# Side-chain replacements in a minibinder against a Paenibacillus HNH protein

The target was an HNH nuclease domain-containing protein from Paenibacillus.

Target sequence, possibly one domain of the protein: MRNNEVIEHQIEVFQNEEWLPIVGYEGFYEVSNLGRVKRLSNSGTCKEKILKPQFQRDGYKRVDLSKKGQKKRFPIHRLVASAFIPNPQNKEQVNHQNGNKLDNRLDNLNWMTRKENIAHAHETGLVKKNENPVIATQLDTGEQRQFKSQKEASRELGVYPKNISNVLNGRIAHVSGWSFERSSLNQKSS

Starting minibinder: MSPDERIARLTALMEMLMEQIREVARRMGAAGGDSSPEDERRLASLLMRLWVARQRRKAAEAAR

The predicted pose of the binder on its target:
């Protein structure tokens, strides 16, 4: 059954938009196949409202959902995939197929393992192979510097490459006042 | 069957499946985190059926 079109100028109605409940928030919120999230009306006090997405430094759109006075923030792409896409293999990540993290349409999303998502990022040019990026943290100040490779970190900080390797491998805790971490594909800062 | 008739039939099926998903989800939410394994399996089954119907409708739309 299609929804009521009573207030188009306040709630933009899109053709072929489908709405399903958000798990854990049934009766309170729904998510659409177009990546919108709405708060449902309650008896007597709240009007139905399309939530405004929030943008985070990681590039993902998020919304705050409230239940029993508790507010929690959720990435919209995960809400869409969880409501619409079967996940029998319990894959842990939701991927934007065109690489655009702002495009949360159902047709642009699929479940992936962490391993599969790394392979997809290489195909789209999001991660360059063989760079070995690192984050250096200055122990006295907390300053963090990201380098695209151990060689770049060695050059910029004046630290021998083997000492950086020894920190990364756990043989020593730090060198010349710096600690180092390997980067993560899902967080380009690691 | 014509592509338009197939699309209409699949759209009706999808609407029925979405309503069943809403009913199961409402029951699971009312259980307060104690949802039964039966409801969880039914939800997973309904989502799979909805996904398949969606893919079939897309194919019919492309054939139009």
């Amino acid at each position: 059954m299609r929804n009521n079109e009573v207030i188009e100028h306040q709630i933009e109605v899109f053709q072929n938009e489908e709405w399903l409940p958000i798990v854990g928030y049934e009766g309170f919120y729904e998510v659409s196949n177009l990546g919108r999230v709405k708060r449902l009306s309650n008896s007597g006090t709240c009007k139905e409202k399309i939530l405004k997405p929030q943008f985070q430094r990681d590039g993902y759109k998020r919304v705050d959902l409230s239940k029993k006075g508790q507010k929690k923030r959720f990435p919209i792409h995960r809400l869409v995939a969880s409501a619409f896409i079967p996940n029998p293999q319990n894959k842990e990540q939701v991927n934007h197929q065109n690489g655009n993290k702002l495009d949360n349409r159902l047709d642009n999303l699929n479940w992936m393992t962490r391993k599969e998502n790394i392979a997809h990022a290489h195909e789209t040019g999001l991660v360059k192979k063989n760079e070995n990026p690192v984050i250096a943290t200055q122990l006295d100040t907390g300053e963090q510097r990201q380098f695209k490779s151990q060689k770049e970190a060695s050059r910029e900080l004046g630290v021998y490459p083997k000492n950086i390797s020894n920190v990364l491998n756990g043989r020593i805790a730090h060198v010349s006042g710096w600690s180092f971490e390997r980067s993560s594909l899902n967080q380009k800062s690691s | 069957m014509s592509p338009d008739e197939r699309i209409a039939r699949l759209t009706a099926l999808m609407e029925m499946l979405m309503e069943q998903i809403r009913e199961v989800a409402r029951r699971m939410g009312a259980a307060g985190g104690d949802s039964s394994p039966e409801d969880e399996r039914r939800l997973a089954s309904l989502l799979m059926r909805l996904w398949v119907a969606r893919q079939r409708r897309k194919a019919a739309e492309a054939a139009r």

All structures and binding effects below came from computation rather than measurement.

## Trial 1: R26Q and R49Q

Glutamine replaced two binder arginines, R26 in helix 1 and R49 in helix 2, neither of which consistently touched the target. Predicted binding was much stronger, and this variant became the incumbent.

The glutamines made no stable contacts either, and binder R57 lost its salt bridge to target E18. The contacts therefore did not explain the gain, and neither replacement could be credited alone.

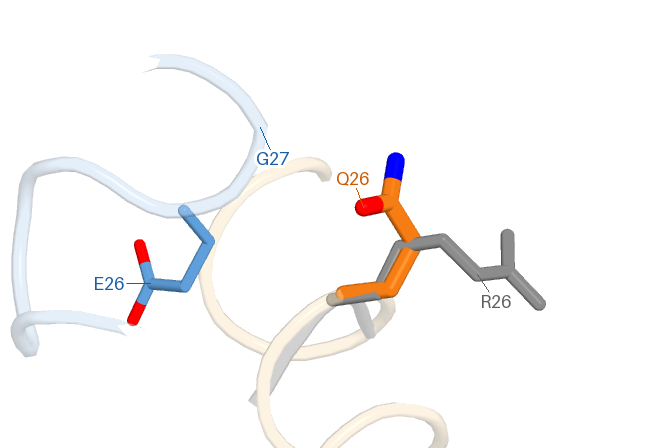
R26Q near target E26 and G27, with the old side chain gray, the new one orange and target residues blue. The close-ups each come from a single predicted structure, whose polar contacts are dashed; only those that persist from model to model count as bonds in the text.

## Trial 2: W51L

Binder W51 in helix 2, which rested against target P86, was changed to leucine. The variant ranked far worse than the incumbent and was dropped.

No reliable binding pose emerged. Aromatic rings stack well against proline, and leucine probably could not substitute for the broad face of the indole.

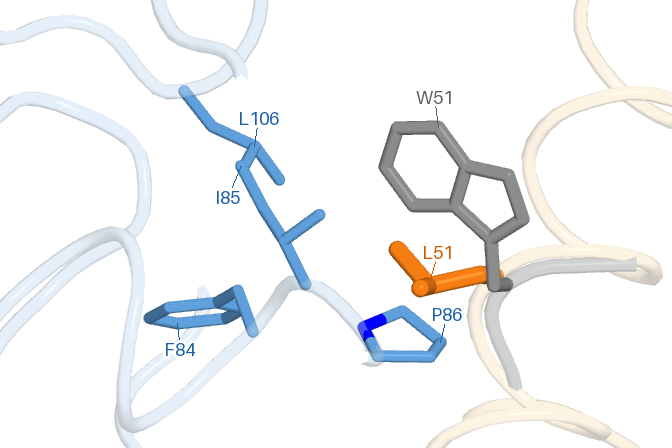
W51L overlaid on the incumbent's pose, with target F84, I85, P86 and L106.

## Trial 3: E15Q

In helix 1, binder E15 had no lasting target contact and was replaced with glutamine. The change was predicted to be beneficial and was carried forward.

Q15 also lacked a partner, but binder A25 gained a backbone-to-backbone hydrogen bond with target G27, and binder R57 regained its bridge to target E18. Removing a negative charge may have suited this acidic site indirectly.

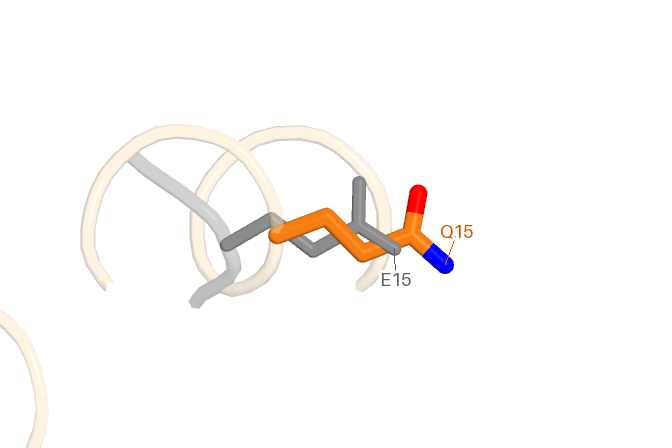
E15Q, with no target residue near enough to draw.

## Trial 4: M18L and L47W

Leucine replaced binder M18 in helix 1, which lay against target E18, while tryptophan replaced L47 in helix 2, which contacted target L20. The predicted effect was negative, so the incumbent stayed.

Binder L18 met target L20. W47 hydrogen-bonded to the backbone of target A83 and covered A83 through P86, but binder M48 lost target P86 and binder R54 lost target L106. The bulky ring may have displaced useful packing, although its effect was not separated from that of M18L.

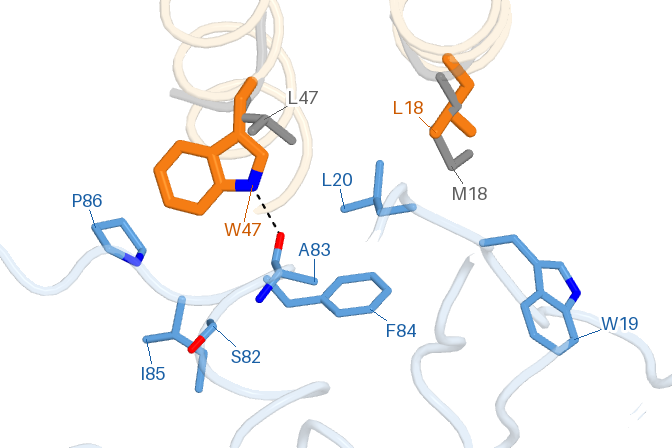
M18L and L47W, with target W19, L20 and S82 through P86.

## Trial 5: R54K

Binder R54 in helix 2 formed a salt bridge with target E18 and leaned on target F84 and L106. With lysine there, predicted binding was weaker, and arginine was retained.

K54 kept the bridge but neither packing contact. Elsewhere, binder D34 gained a bridge to target K68, while binder R22 lost one to target E30. Charge alone seemed insufficient, perhaps because arginine's flat guanidinium group also supplied packing surface.

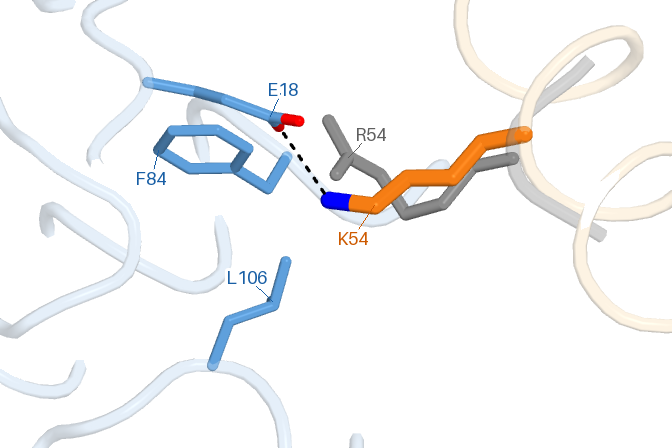
R54K beside target E18, F84 and L106.

## Trial 6: M18Q

Binder M18, lying against target E18, became glutamine. This replacement was predicted to be neutral and was not adopted.

Q18 hydrogen-bonded to the same glutamate. The new bond plausibly just offset the lost packing and the cost of taking water away from polar groups.

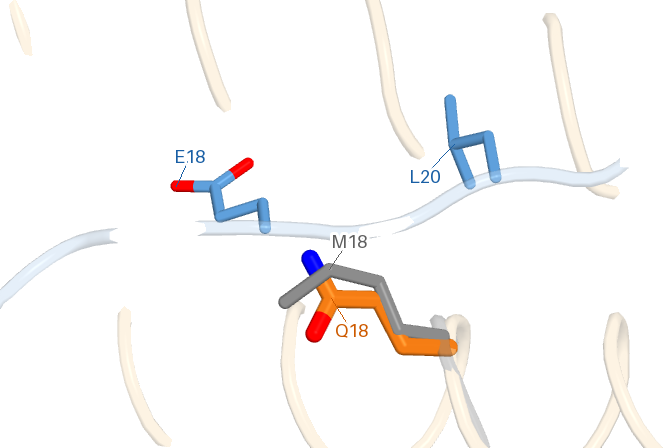
M18Q with target E18 and L20.

## Trial 7: G29L

Leucine replaced binder G29, a helix 1 residue that only grazed target E26, G27 and F28. The change was expected to reduce affinity greatly, and glycine stayed.

The variant could not be placed with confidence. Most likely, the helix passed too close to this target loop to leave room for leucine.

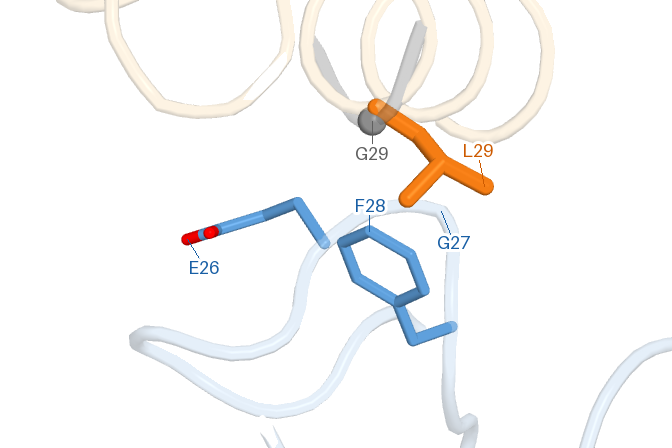
G29L superimposed on the incumbent's pose, by target E26, G27 and F28.

## Trial 8: R56E

The charge was reversed at binder R56, a helix 2 position without a regular target partner. Predicted binding was essentially unchanged, and the incumbent remained.

E56 found no partner either, suggesting that the position lay too far from the acidic site to matter much.

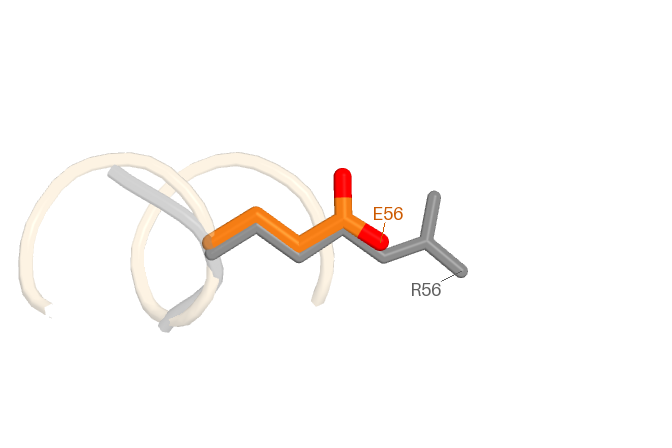
R56E, with no target residue within drawing range.

## Trial 9: W51L

Leucine again replaced binder W51 over target P86, this time with E15Q present. It was predicted to be strongly deleterious and was discarded.

The pose shifted, and L51 held no stable contact. Binder M18 gained target L20, and binder R22 reached target P21 and the W19 backbone. However, binder I21, A25 and M28 lost their respective interactions with target P21, G27 and E26. The tryptophan apparently helped position the whole binder.

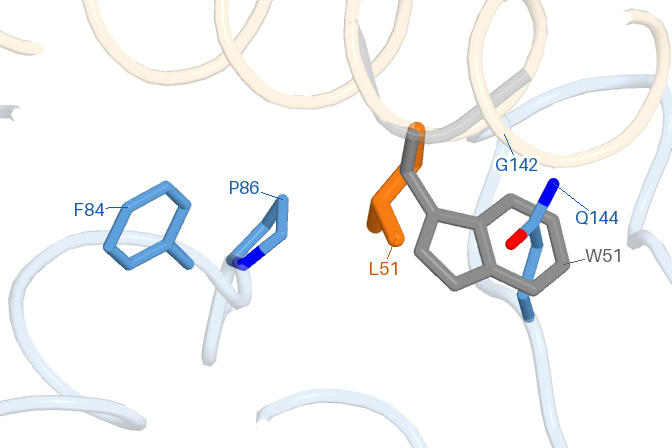
W51L with the incumbent laid onto the variant's pose, showing target F84, P86, G142 and Q144.

## Trial 10: L50Y

Tyrosine was tried at binder L50, which touched target L20 from helix 2. The variant ranked about level with the incumbent and was not kept.

Y50 preserved that contact and hydrogen-bonded to target E18. Binder M18 moved from target E18 to W19 and L20, while target F84 exchanged binder R54 for W51. These gains and losses may have cancelled out.

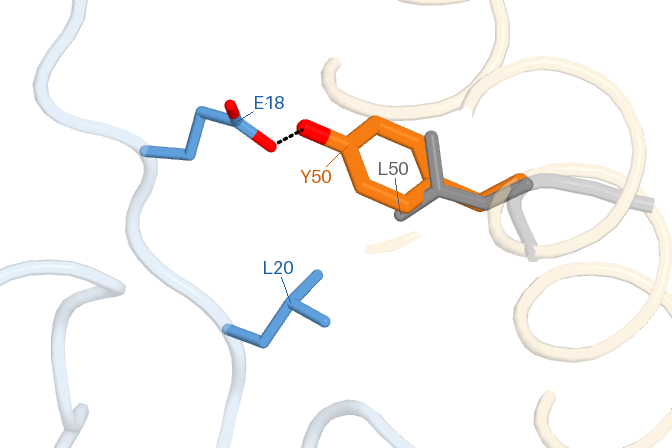
L50Y next to target E18 and L20.

## Trial 11: M28H and R54V

Histidine replaced binder M28, which sat against target E26 from helix 1, and valine replaced R54, the partner of target E18, F84 and L106. Predicted binding was far weaker, so neither was retained.

There was no trustworthy pose to inspect. Valine lacked arginine's reach and charge, a plausible cause given trial 5, but M28H could also have contributed.

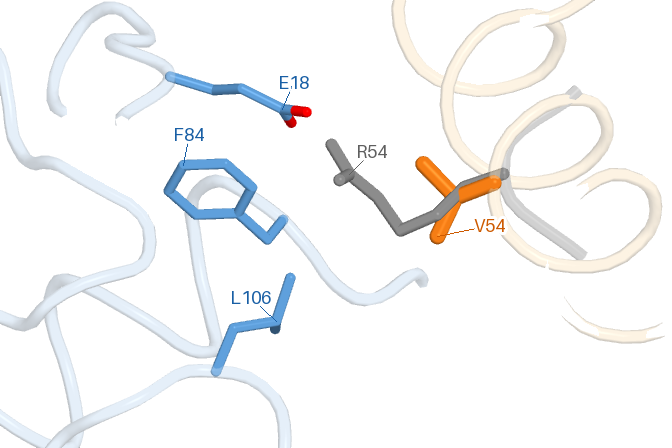
R54V placed on the incumbent's pose, with target E18, F84 and L106.

## Trial 12: I21N and K58E

Binder I21 in helix 1, nestled against target L20 and P21, became asparagine. Binder K58 in helix 2, salt-bridged to target D107, became glutamate. The predicted effect was strongly negative, and the incumbent stood.

Modelling gave no dependable complex. A polar amide on a hydrophobic patch, repulsion from target D107, or both could have been responsible.

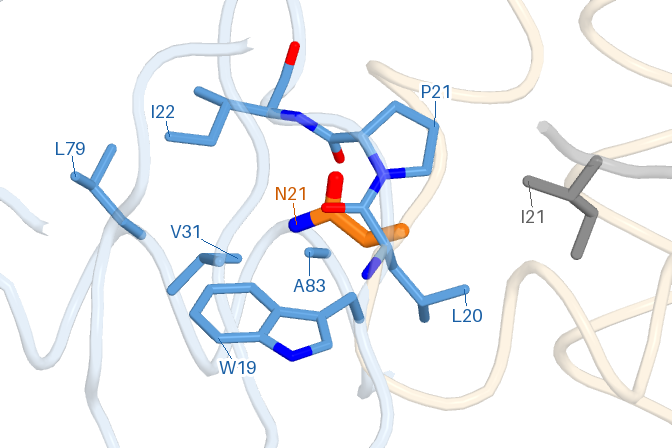
I21N overlaid on the incumbent's pose, among target residues including W19, L20, P21 and A83.

## Trial 13: A60V

Valine replaced binder A60, late in helix 2 and without persistent target contact. No appreciable change in affinity was expected, and alanine stayed.

V60 did not engage the target either, so the added bulk presumably had nothing to act on.

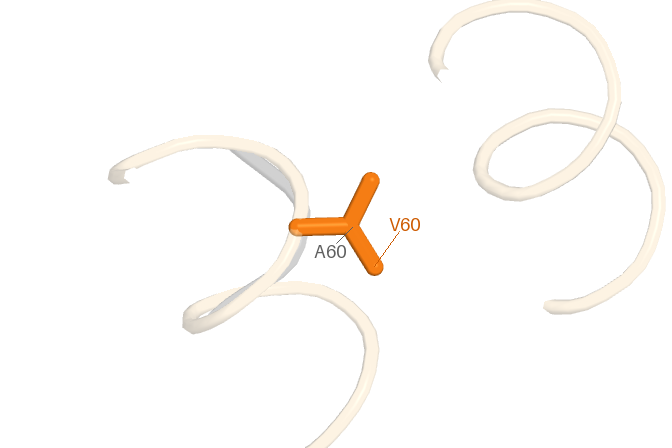
A60V, with no target residue close enough to show.

## Trial 14: M18L and Q26E

In helix 1, leucine replaced binder M18, which contacted target E18, and glutamate replaced binder Q26, which brushed target G27. The pair ranked far worse and was set aside.

Both new residues kept those same contacts, which left the loss unexplained. The new carboxylate may have repelled the target's own E26, but M18L also appeared in trial 4 and was never tested alone.

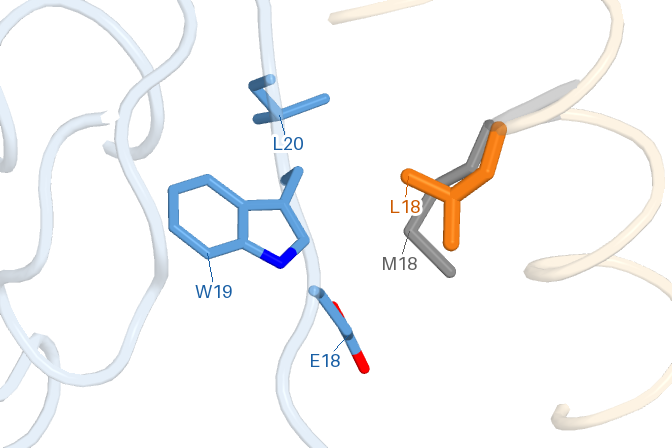
M18L with target E18, W19 and L20.

## Trial 15: M48W and R54L

In helix 2, tryptophan replaced binder M48, which touched target P86, and leucine replaced R54, which engaged target E18, F84 and L106. Together they were expected to reduce affinity sharply and were not carried forward.

The binding pose was uncertain. Leucine could not form the salt bridge, and tryptophan may have crowded target P86, but these effects could not be separated.

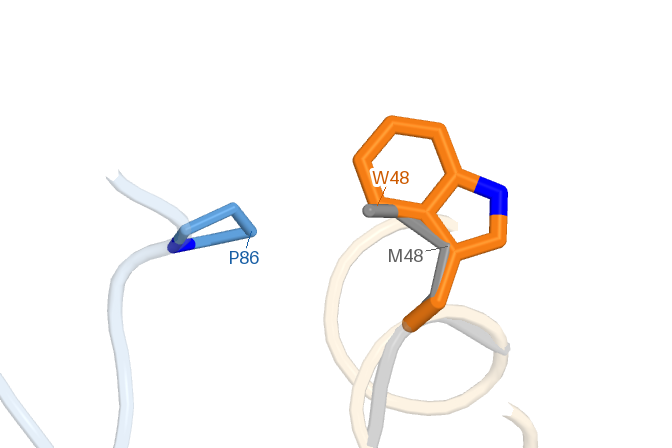
M48W laid onto the incumbent's pose beside target P86.

## Trial 16: R9E and M18Q

Glutamate replaced binder R9, a helix 1 residue with no sustained target contact, while glutamine replaced M18 against target E18. The combination was predicted to be neutral, leaving the incumbent in place.

Binder E9 had no partner, and Q18 only skimmed target E18. Together with trial 6, this suggested that both replacements were tolerated.

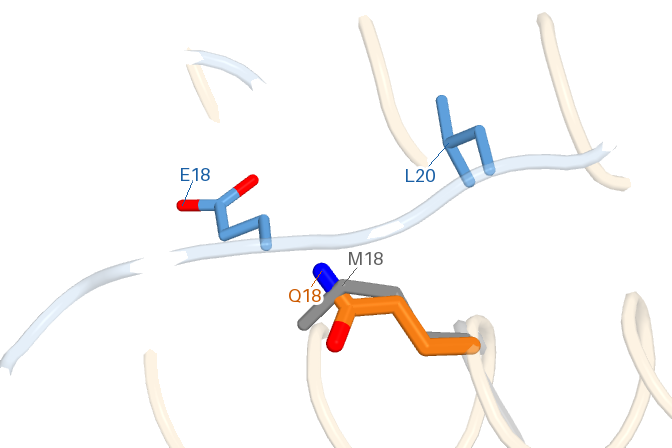
M18Q near target E18 and L20.

## What the predictions favored

The best design came from trial 3 and carried E15Q, R26Q and R49Q. It ranked far better than the start and had a confidently predicted interface.

Final sequence: MSPDERIARLTALMQMLMEQIREVAQRMGAAGGDSSPEDERRLASLLMQLWVARQRRKAAEAAR

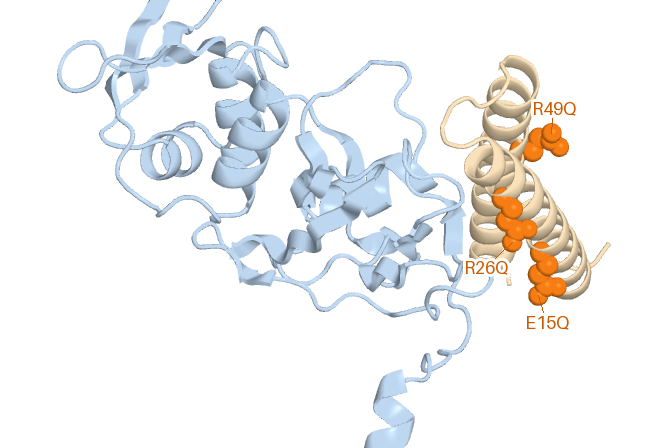
The final complex, with the target pale blue, the binder pale orange and the side chains changed from the start as orange spheres.

On binder helix 2, the predictions favored a large aromatic at 51 against target P86, and arginine at 54 to reach target E18, F84 and L106. Hydrophobic binder residues L47, M48 and L50 covered target L20 and P86, while binder R57 and K58 paired with target E18 and D107.

On helix 1, they favored glycine at 29, where binder A25 and M28 also approached the target's E26–F28 loop. A hydrophobic residue at binder 21 probably mattered, although it was changed only in a pair. Position 18 accepted methionine or glutamine.

The predicted gains came from glutamines outside the stable contacts, at binder 15 and at 26 and 49 together, whereas extra side-chain hydrogen bonds to the target brought no benefit. The predictions argued against shrinking W51, replacing R54 or adding bulk at G29 and, less certainly, against acidic residues at binder 26 and 58.